# Fitting a nanobody to a DjlA N-terminal domain

A helical surface that mixes acids, bases and nonpolar side chains asks a binder to pair charges and cover greasy patches at the same time. Here that surface belongs to a co-chaperone DjlA N-terminal domain-containing protein from unclassified Acidobacteriota, and the binder is a nanobody. All structures and binding changes come from computation, with nothing measured in the lab.

Target sequence: MDEALLALLIGAMNANDHVSPEEGARAHNIIWSMRRFRRKSGETVERLIERMRQLIEEHGPERAVAAAARALPARLRKSAFAVAADLVLTDGRLEGSERRYLIALGHGLTLDSKIINGILEVMRVKNAI

Starting nanobody: DVQLQESGGGLVQAGGSLRLSCAASGSISRFYSVGWWRQAPGKEREFVARIYAGGNIRLADSVKGRFTISIDSAENTLALQMNRLKPEDTAVYYCFASNRRTYWGQGTQVTVSS

Folding the sequences together gives this model.
């Protein structure tokens, strides 16, 4: 479960072609702030992240994300999508390719279009300056 | 396509200090994070320290208060200052740099004798 969640999040970030070092660092900080990981030791989370990065390097981010989306329990899919959207959006704007990617991801998670669009709108509002 | 080279390993008495350095062939500023892992004989590799772009630092609980990670931007090097060393700190220490991929150095041996 934690493996599928991290593989989805890290893979989603790595599918983006143009991520600055600062944006990548921000994305990792978002992962570390999640309630699911705060109770775990830092060593445990670092080991899990490294395992998932190795998996993504071996199979590619697109295949890893698709497999993770199928493996993720239904109760976690809305939350996983919301965090993935936050990781992918760099300035609070939904640009064409990023929007298409996130909509496809939401459908791969079997989320209803109203939920997908609602979460994307919240991210736009949250990330506005 | 970055090459990492560690230096500064060696033998040190318990309670002593050692400073590891890691030189990178490309700019360290291109990476999301840089840091150190270590591996003792017969054990899994374990996390030591990471510094992210933007300056946030994470340290393993076992080294907090004793180890300091830093970047020298002018020299394009990563350093690990290790103080109050213990025999359980004995390991091969690996430098790493991460962006979409993770790059590893060859490792440097640190041995802490009692």
């Amino acid at each position: 479960m934690d493996e599928a969640l991290l593989a989805l999040l890290i893979g989603a970030m790595n599918a983006n072609d143009h991520v600055s070092p600062e944006e990548g660092a921000r994305a990792h900080n978002i992962i570390w702030s999640m309630r699911r990981f705060r109770r775990k030791s830092g060593e445990t989370v670092e080991r899990l992240i490294e395992r998932m990065r190795q998996l993504i390097e071996e199979h590619g981010p697109e295949r890893a994300v698709a497999a993770a989306a199928r493996a993720l329990p239904a109760r976690l899919r809305k939350s996983a999508f919301a965090v993935a959207a936050d990781l992918v959006l760099t300035d609070g704007r939904l640009e064409g390719s990023e929007r298409r990617y996130l909509i496809a991801l939401g459908h791969g998670l079997t989320l209803d279009s109203k939920i997908i669009n609602g979460i994307l709108e919240v991210m736009r509002v949250k990330n506005a300056i | 396509d970055v090459q990492l080279q560690e230096s500064g390993g060696g033998l040190v008495q318990a309670g002593g200090s050692l400073r590891l350095s890691c030189a990178a062939s490309g700019s360290i500023s291109r990476f999301y994070s840089v840091g150190w892992w270590r591996q003792a004989p017969g054990k899994e590799r374990e996390f030591v320290a990471r510094i992210y772009a933007g300056g946030n630092i994470r340290l393993a609980d076992s080294v907090k208060g004793r180890f300091t990670i830093s970047i020298d931007s002018a020299e394009n090097t990563l350093a690990l200052q290790m103080n109050r060393l213990k025999p359980e700190d004995t390991a091969v220490y690996y430098c790493f740099a991460s962006n979409r991929r993770t790059y590893w150095g060859q490792g440097t041996q640190v041995t802490v004798s009692s």

Numbering runs sequentially along each chain, without an antibody scheme. Substitutions are always in the binder, and each mutant is compared with the template, the best design so far.

## Tyr32Leu, Arg58His, Arg100Asn

The Tyr32Leu, Arg58His and Arg100Asn changes together hurt predicted binding. In the template, Tyr32 in CDR1 rests against target Met13 and Val19, Arg58 in CDR2 lies on target Trp32, and Arg100 in CDR3 forms a salt bridge with target Asp17. Asparagine cannot supply that charge, but the mutant has no reliable modelled pose to show which loss matters.

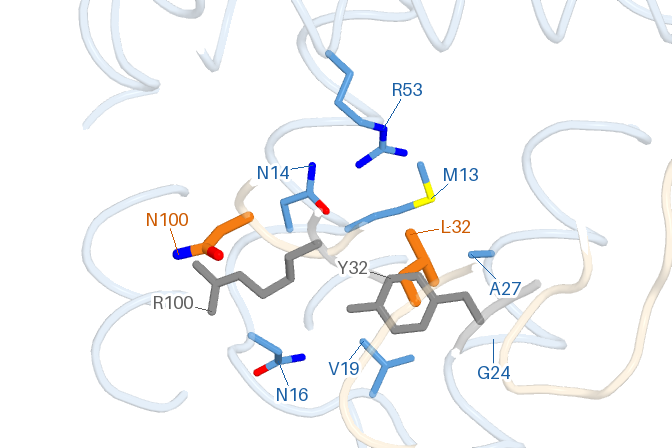
Tyr32Leu and Arg100Asn near target Met13, Asn14 and Val19, with old side chains gray, new ones orange and target residues blue. These views use one predicted model apiece and draw its polar contacts as dashes; some don't hold up in repeat predictions, and the text doesn't count them.

## Arg30Asn, Arg58Asn, Asn99Thr

With Arg30Asn, Arg58Asn and Asn99Thr, the nanobody is a looser predicted binder than the template. Arg30 in CDR1 had no persistent contact, Arg58 touched target Trp32, and Asn99 in CDR3 hydrogen-bonded through its backbone to target Arg53. The mutant's placement is too uncertain to explain the decline.

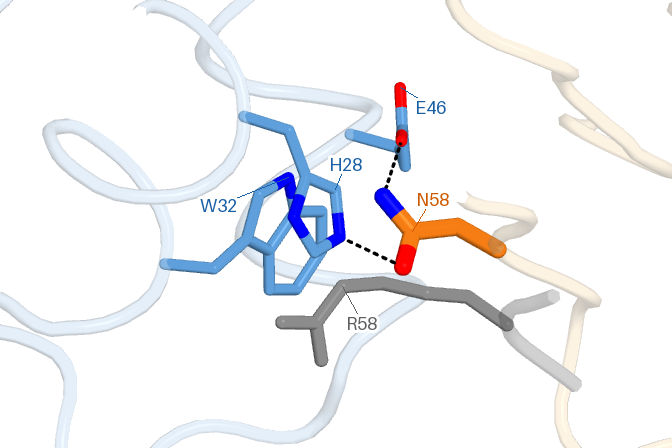
Arg58Asn beside target His28, Trp32 and Glu46.

## Ser98Asn, Arg100Gln, Thr102Glu

Ser98Asn, Arg100Gln and Thr102Glu go into CDR3, and computed affinity decreases. Ser98 only grazed target Arg53, whereas Arg100 paired with target Asp17 and Thr102 hydrogen-bonded to target Arg53 and Glu57. No dependable pose emerges, though removing a cation and adding an acid near target carboxylates could both be costly.

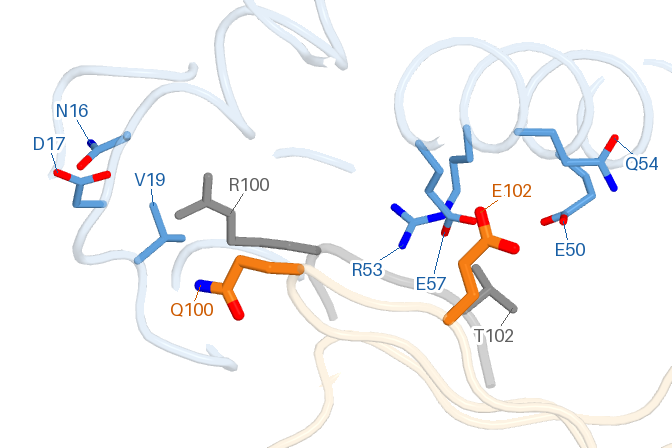
Arg100Gln and Thr102Glu overlaid on the template's pose, near target Asp17, Arg53 and Glu57.

## Arg30Asn, Arg50Asp, Thr102Trp

Placed in the template, Arg30Asn, Arg50Asp and Thr102Trp shift predicted binding unfavorably. Arg50 in CDR2 formed a salt bridge with target Glu46, which aspartate would be expected to repel. Tryptophan also replaces the hydroxyl of Thr102 with a bulky ring. Without a trustworthy pose, both explanations remain inferences.

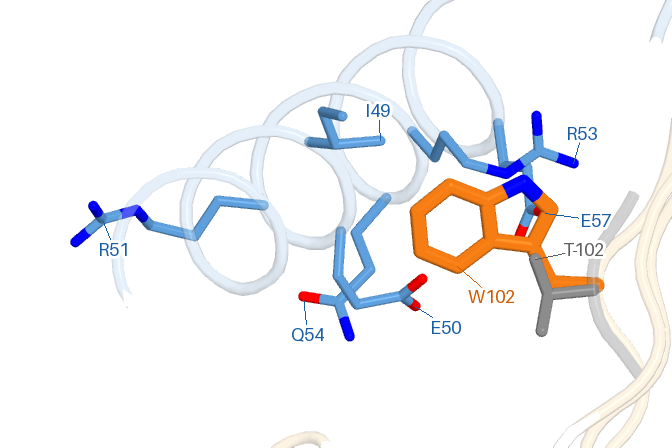
Thr102Trp overlaid on the template's pose, near target Glu50, Arg53 and Glu57.

## Arg50Lys, Tyr52Trp, Arg100Lys

The combination of Arg50Lys, Tyr52Trp and Arg100Lys greatly strengthens the modelled interaction, and this mutant becomes the template. The lysines preserve the salt bridges to target Glu46 and Asp17. In CDR2, Tyr52 touched target His28 and hydrogen-bonded to target Trp32; the new tryptophan gives up that bond and packs against target Met13, His28 and Ile31. Broader nonpolar coverage plausibly helps, although the three substitutions share the credit.

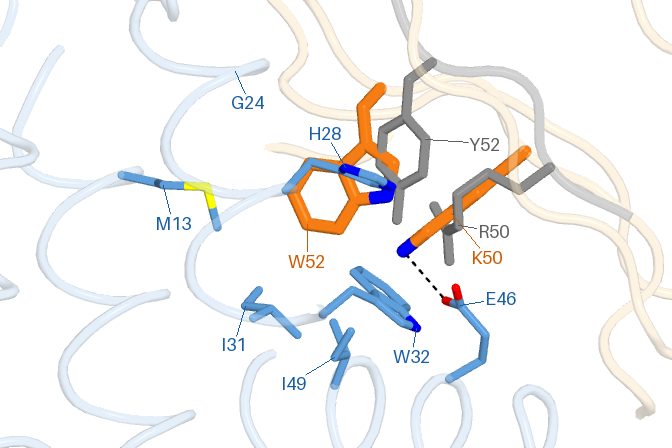
Tyr52Trp and Arg50Lys among target Met13, His28, Ile31 and Glu46.

## Arg30Asn, Lys50Arg, Arg58Asn

As a result of Arg30Asn, Lys50Arg and Arg58Asn, predicted affinity decreases. Position 30 stays peripheral, Arg50 keeps the salt bridge to target Glu46, and Asn58 hydrogen-bonds to target Trp32. Elsewhere, binder Trp52 loses target Met13, and the binder's own Glu46 approaches target Glu43. These shifts may outweigh the new bond.

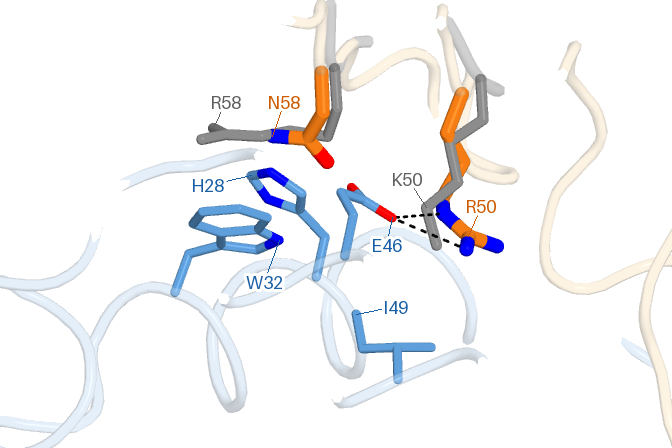
Arg58Asn and Lys50Arg near target His28, Trp32 and Glu46.

## Tyr32Val, Arg58Phe, Lys100Met

Tyr32Val, Arg58Phe and Lys100Met together hurt predicted binding severely, leaving no credible pose. Valine has less reach than the tyrosine that covered target Met13 and Val19, and phenylalanine removes the charge beside target His28 and Trp32. Methionine approximates lysine's length but cannot form its salt bridge with target Asp17.

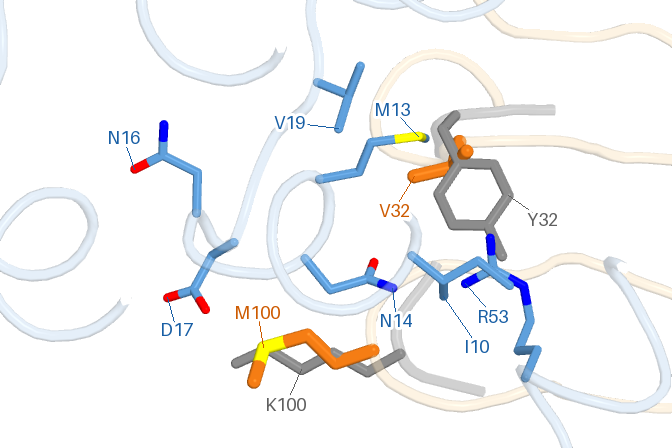
Lys100Met and Tyr32Val near target Met13, Asp17 and Val19.

## Asn99Thr

Asn99Thr alone yields a looser predicted binder than the template. Both side chains only brush target Asn14 and Arg53, so contacts do not explain the result. Threonine branches close to the backbone and might alter the shape of CDR3.

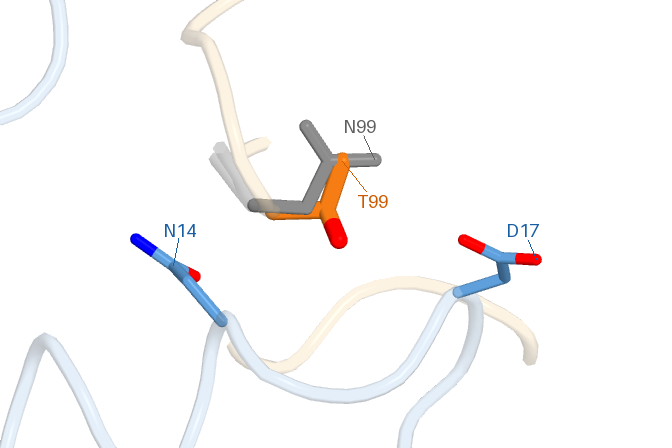
Asn99Thr near target Asn14 and Asp17.

## Tyr32Arg

With Tyr32Arg, computed affinity falls sharply. Arginine still packs against target Met13 and Val19 and adds hydrogen bonds to target Asn14 and the backbone of Met13 and Asn16. Meanwhile, binder Trp52 trades target Ile31 for Ala27, and binder Thr102 stops packing against target Arg53. The added bonds may not repay the cost of putting a charge where an aromatic ring covered nonpolar surface.

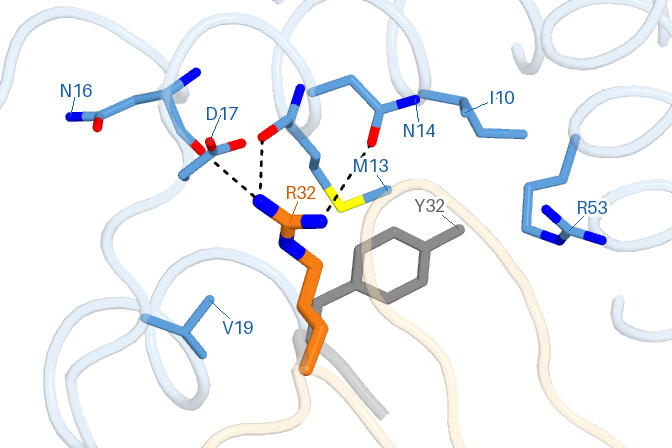
Tyr32Arg beside target Met13, Asn14, Asn16 and Val19.

## Trp52Tyr, Ser98Thr, Asn99Ser

Introducing Trp52Tyr, Ser98Thr and Asn99Ser moves predicted binding in an unfavorable direction. Tyrosine recovers its hydrogen bond to target Trp32 but loses target Met13 and Ile31. Thr98 now leans on target Arg53, while Ser99 remains marginal. The result fits a preference for the larger ring at 52 without isolating it.

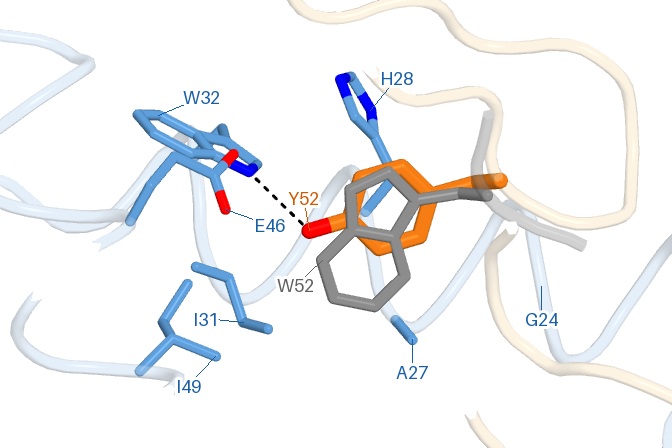
Trp52Tyr among target His28, Ile31 and Trp32.

## Arg30Pro, Asn99Thr, Lys100Asn

Together, Arg30Pro, Asn99Thr and Lys100Asn greatly weaken the modelled interaction, and no convincing pose remains. Proline constrains CDR1 at a position that only skimmed the target, and Asn99Thr was already unfavorable alone. Removing Lys100 again leaves target Asp17 without its charged partner, a likely contributor.

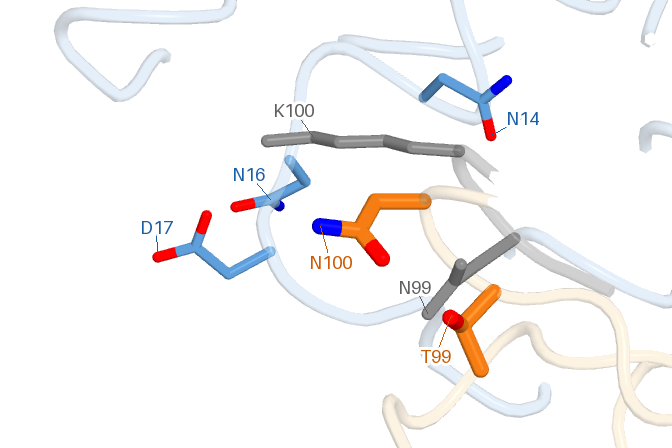
Lys100Asn and Asn99Thr overlaid on the template's pose, near target Asn14, Asn16 and Asp17.

## Arg58Asn

As a result of Arg58Asn, predicted affinity increases, and the mutant becomes the template. Arginine lay against target His28 and Trp32. The shorter amide keeps the latter contact and hydrogen-bonds to target His28 and Glu46. Binder Trp52 also gains a hydrogen bond to target Glu46, although the framework's Glu44 and Arg45 lose their bonds to target Arg47.

A compact polar group seems to fit well here. The earlier, weaker mutants containing Asn58 carried other substitutions, which shows how a combination can hide a useful change.

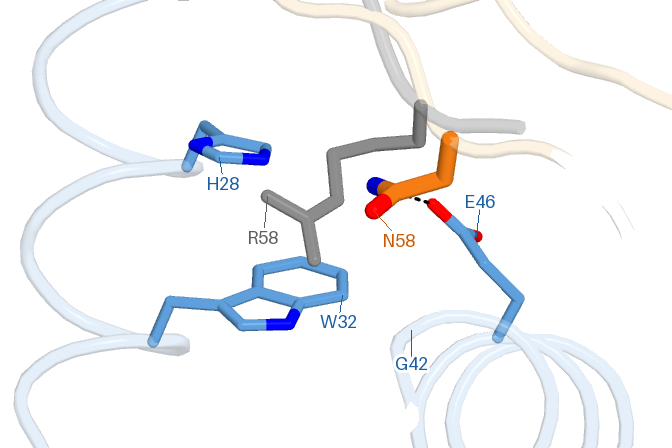
Arg58Asn among target His28, Trp32, Gly42 and Glu46.

## Ser98Glu

The Ser98Glu change is roughly neutral for predicted binding, so the template stays. Serine packed against target Arg53; glutamate adds a salt bridge to it but also approaches target Glu50, and binder Asn58 loses its bond to target His28. The gains and losses may cancel.

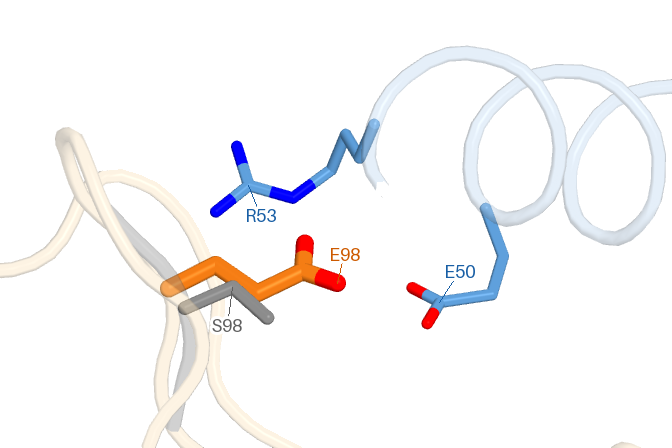
Ser98Glu near target Glu50 and Arg53.

## Ser29Leu, Tyr32Leu, Asn58His

The mutant carrying Ser29Leu, Tyr32Leu and Asn58His is expected to bind more loosely than the template. Leu29 loses serine's faint contact with target Val19. Leu32 still touches target Met13 and Val19 but gives up target Gly24 and tyrosine's hydrogen bond to the Met13 backbone. His58 bonds to target His28 but no longer to Glu46. The lost hydrogen bonds offer a plausible explanation.

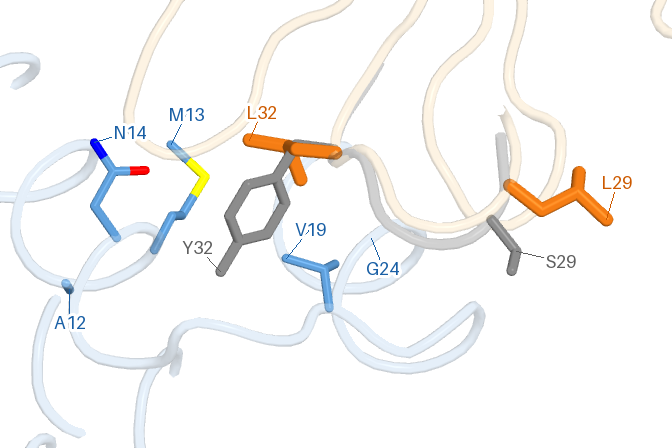
Tyr32Leu and Ser29Leu near target Met13, Val19 and Gly24.

## Gly54Ala

Gly54Ala goes into CDR2, and computed affinity drops steeply. Glycine made only glancing contact with target Pro21 and Ala25, yet the mutant has no reliable pose. The added methyl group may crowd the target helix, or the loop may need backbone angles that favor glycine.

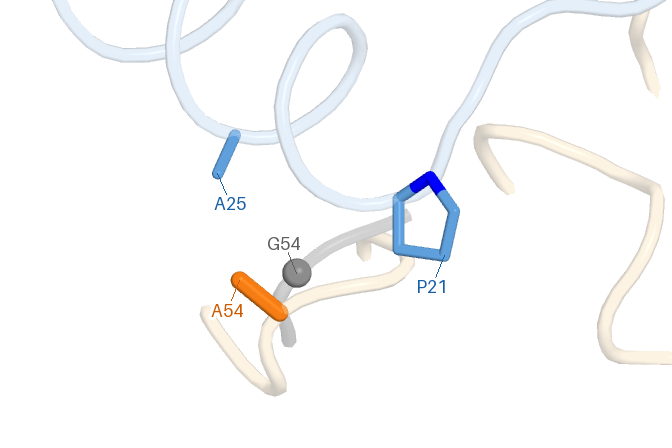
Gly54Ala beside target Pro21 and Ala25.

## Ser33Gly, Ala53Gly, Ser98Glu

Placed in the template, Ser33Gly, Ala53Gly and Ser98Glu shift predicted binding favorably, and all three are kept. Position 33 makes no lasting contact before or after, while Gly53 retains alanine's backbone hydrogen bond to target Ala25. Binder Gly54 gains a backbone bond to target Pro21, and binder Trp52 reaches target Ala27. Glu98 again pairs with target Arg53 close to Glu50.

Because Ser98Glu was neutral alone, one or both glycines probably contribute, perhaps by letting CDR2 settle closer to the helix.

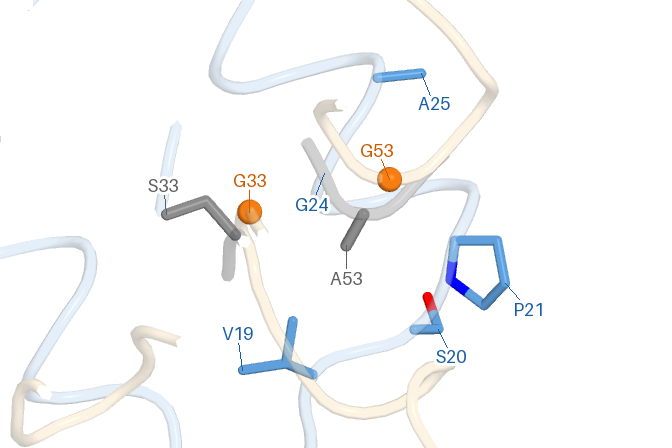
Ala53Gly and Ser33Gly near target Pro21, Gly24 and Ala25.

## The resulting nanobody

This last mutant is the best overall, with a confidently modelled interface and far better predicted binding than the start. It carries Ser33Gly, Arg50Lys, Tyr52Trp, Ala53Gly, Arg58Asn, Ser98Glu and Arg100Lys.

Final sequence: DVQLQESGGGLVQAGGSLRLSCAASGSISRFYGVGWWRQAPGKEREFVAKIWGGGNINLADSVKGRFTISIDSAENTLALQMNRLKPEDTAVYYCFAENKRTYWGQGTQVTVSS

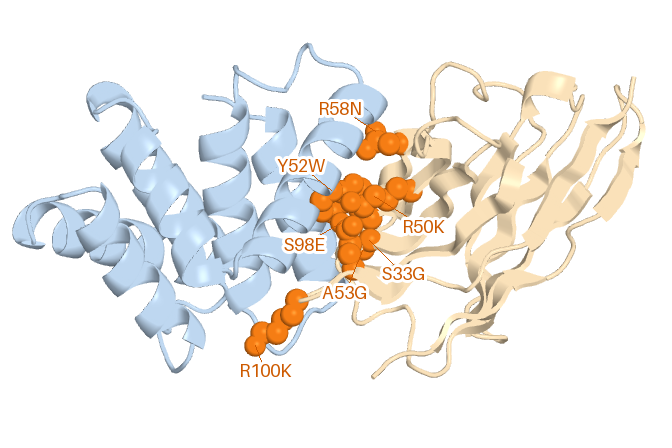
The whole final complex, with the target pale blue, the binder pale orange and side chains that differ from the start as orange spheres.

## What this target wants from a binder

The predictions favor aromatic residues over the target's nonpolar surface: binder Tyr32 on target Met13 and Val19, and binder Trp52 spanning target Met13, Ala27, His28, Trp32 and Ile49. They favor cations at binder positions 50 and 100, facing target Glu46 and Asp17; the best design uses lysine at both, though neither was tested alone.

Close to the helices, the models prefer compact binder residues: Asn58 bonding to target Glu46, and Gly53 and Gly54 making backbone bonds to target Ala25 and Pro21. Binder Asn99 and Thr102 hold target Arg53, with Thr102 also reaching Glu57, while framework Trp37, Phe47 and Trp104 pack along target Glu43 to Glu50.

The clearest changes to avoid, each predicted to be harmful alone, are arginine at binder position 32, alanine at 54 and threonine at 99. Every mutant lacking the positive charge at 50 or 100 also fares worse, though always alongside other substitutions. An added salt bridge, like that of binder Glu98, may bring no predicted gain when a like charge sits nearby.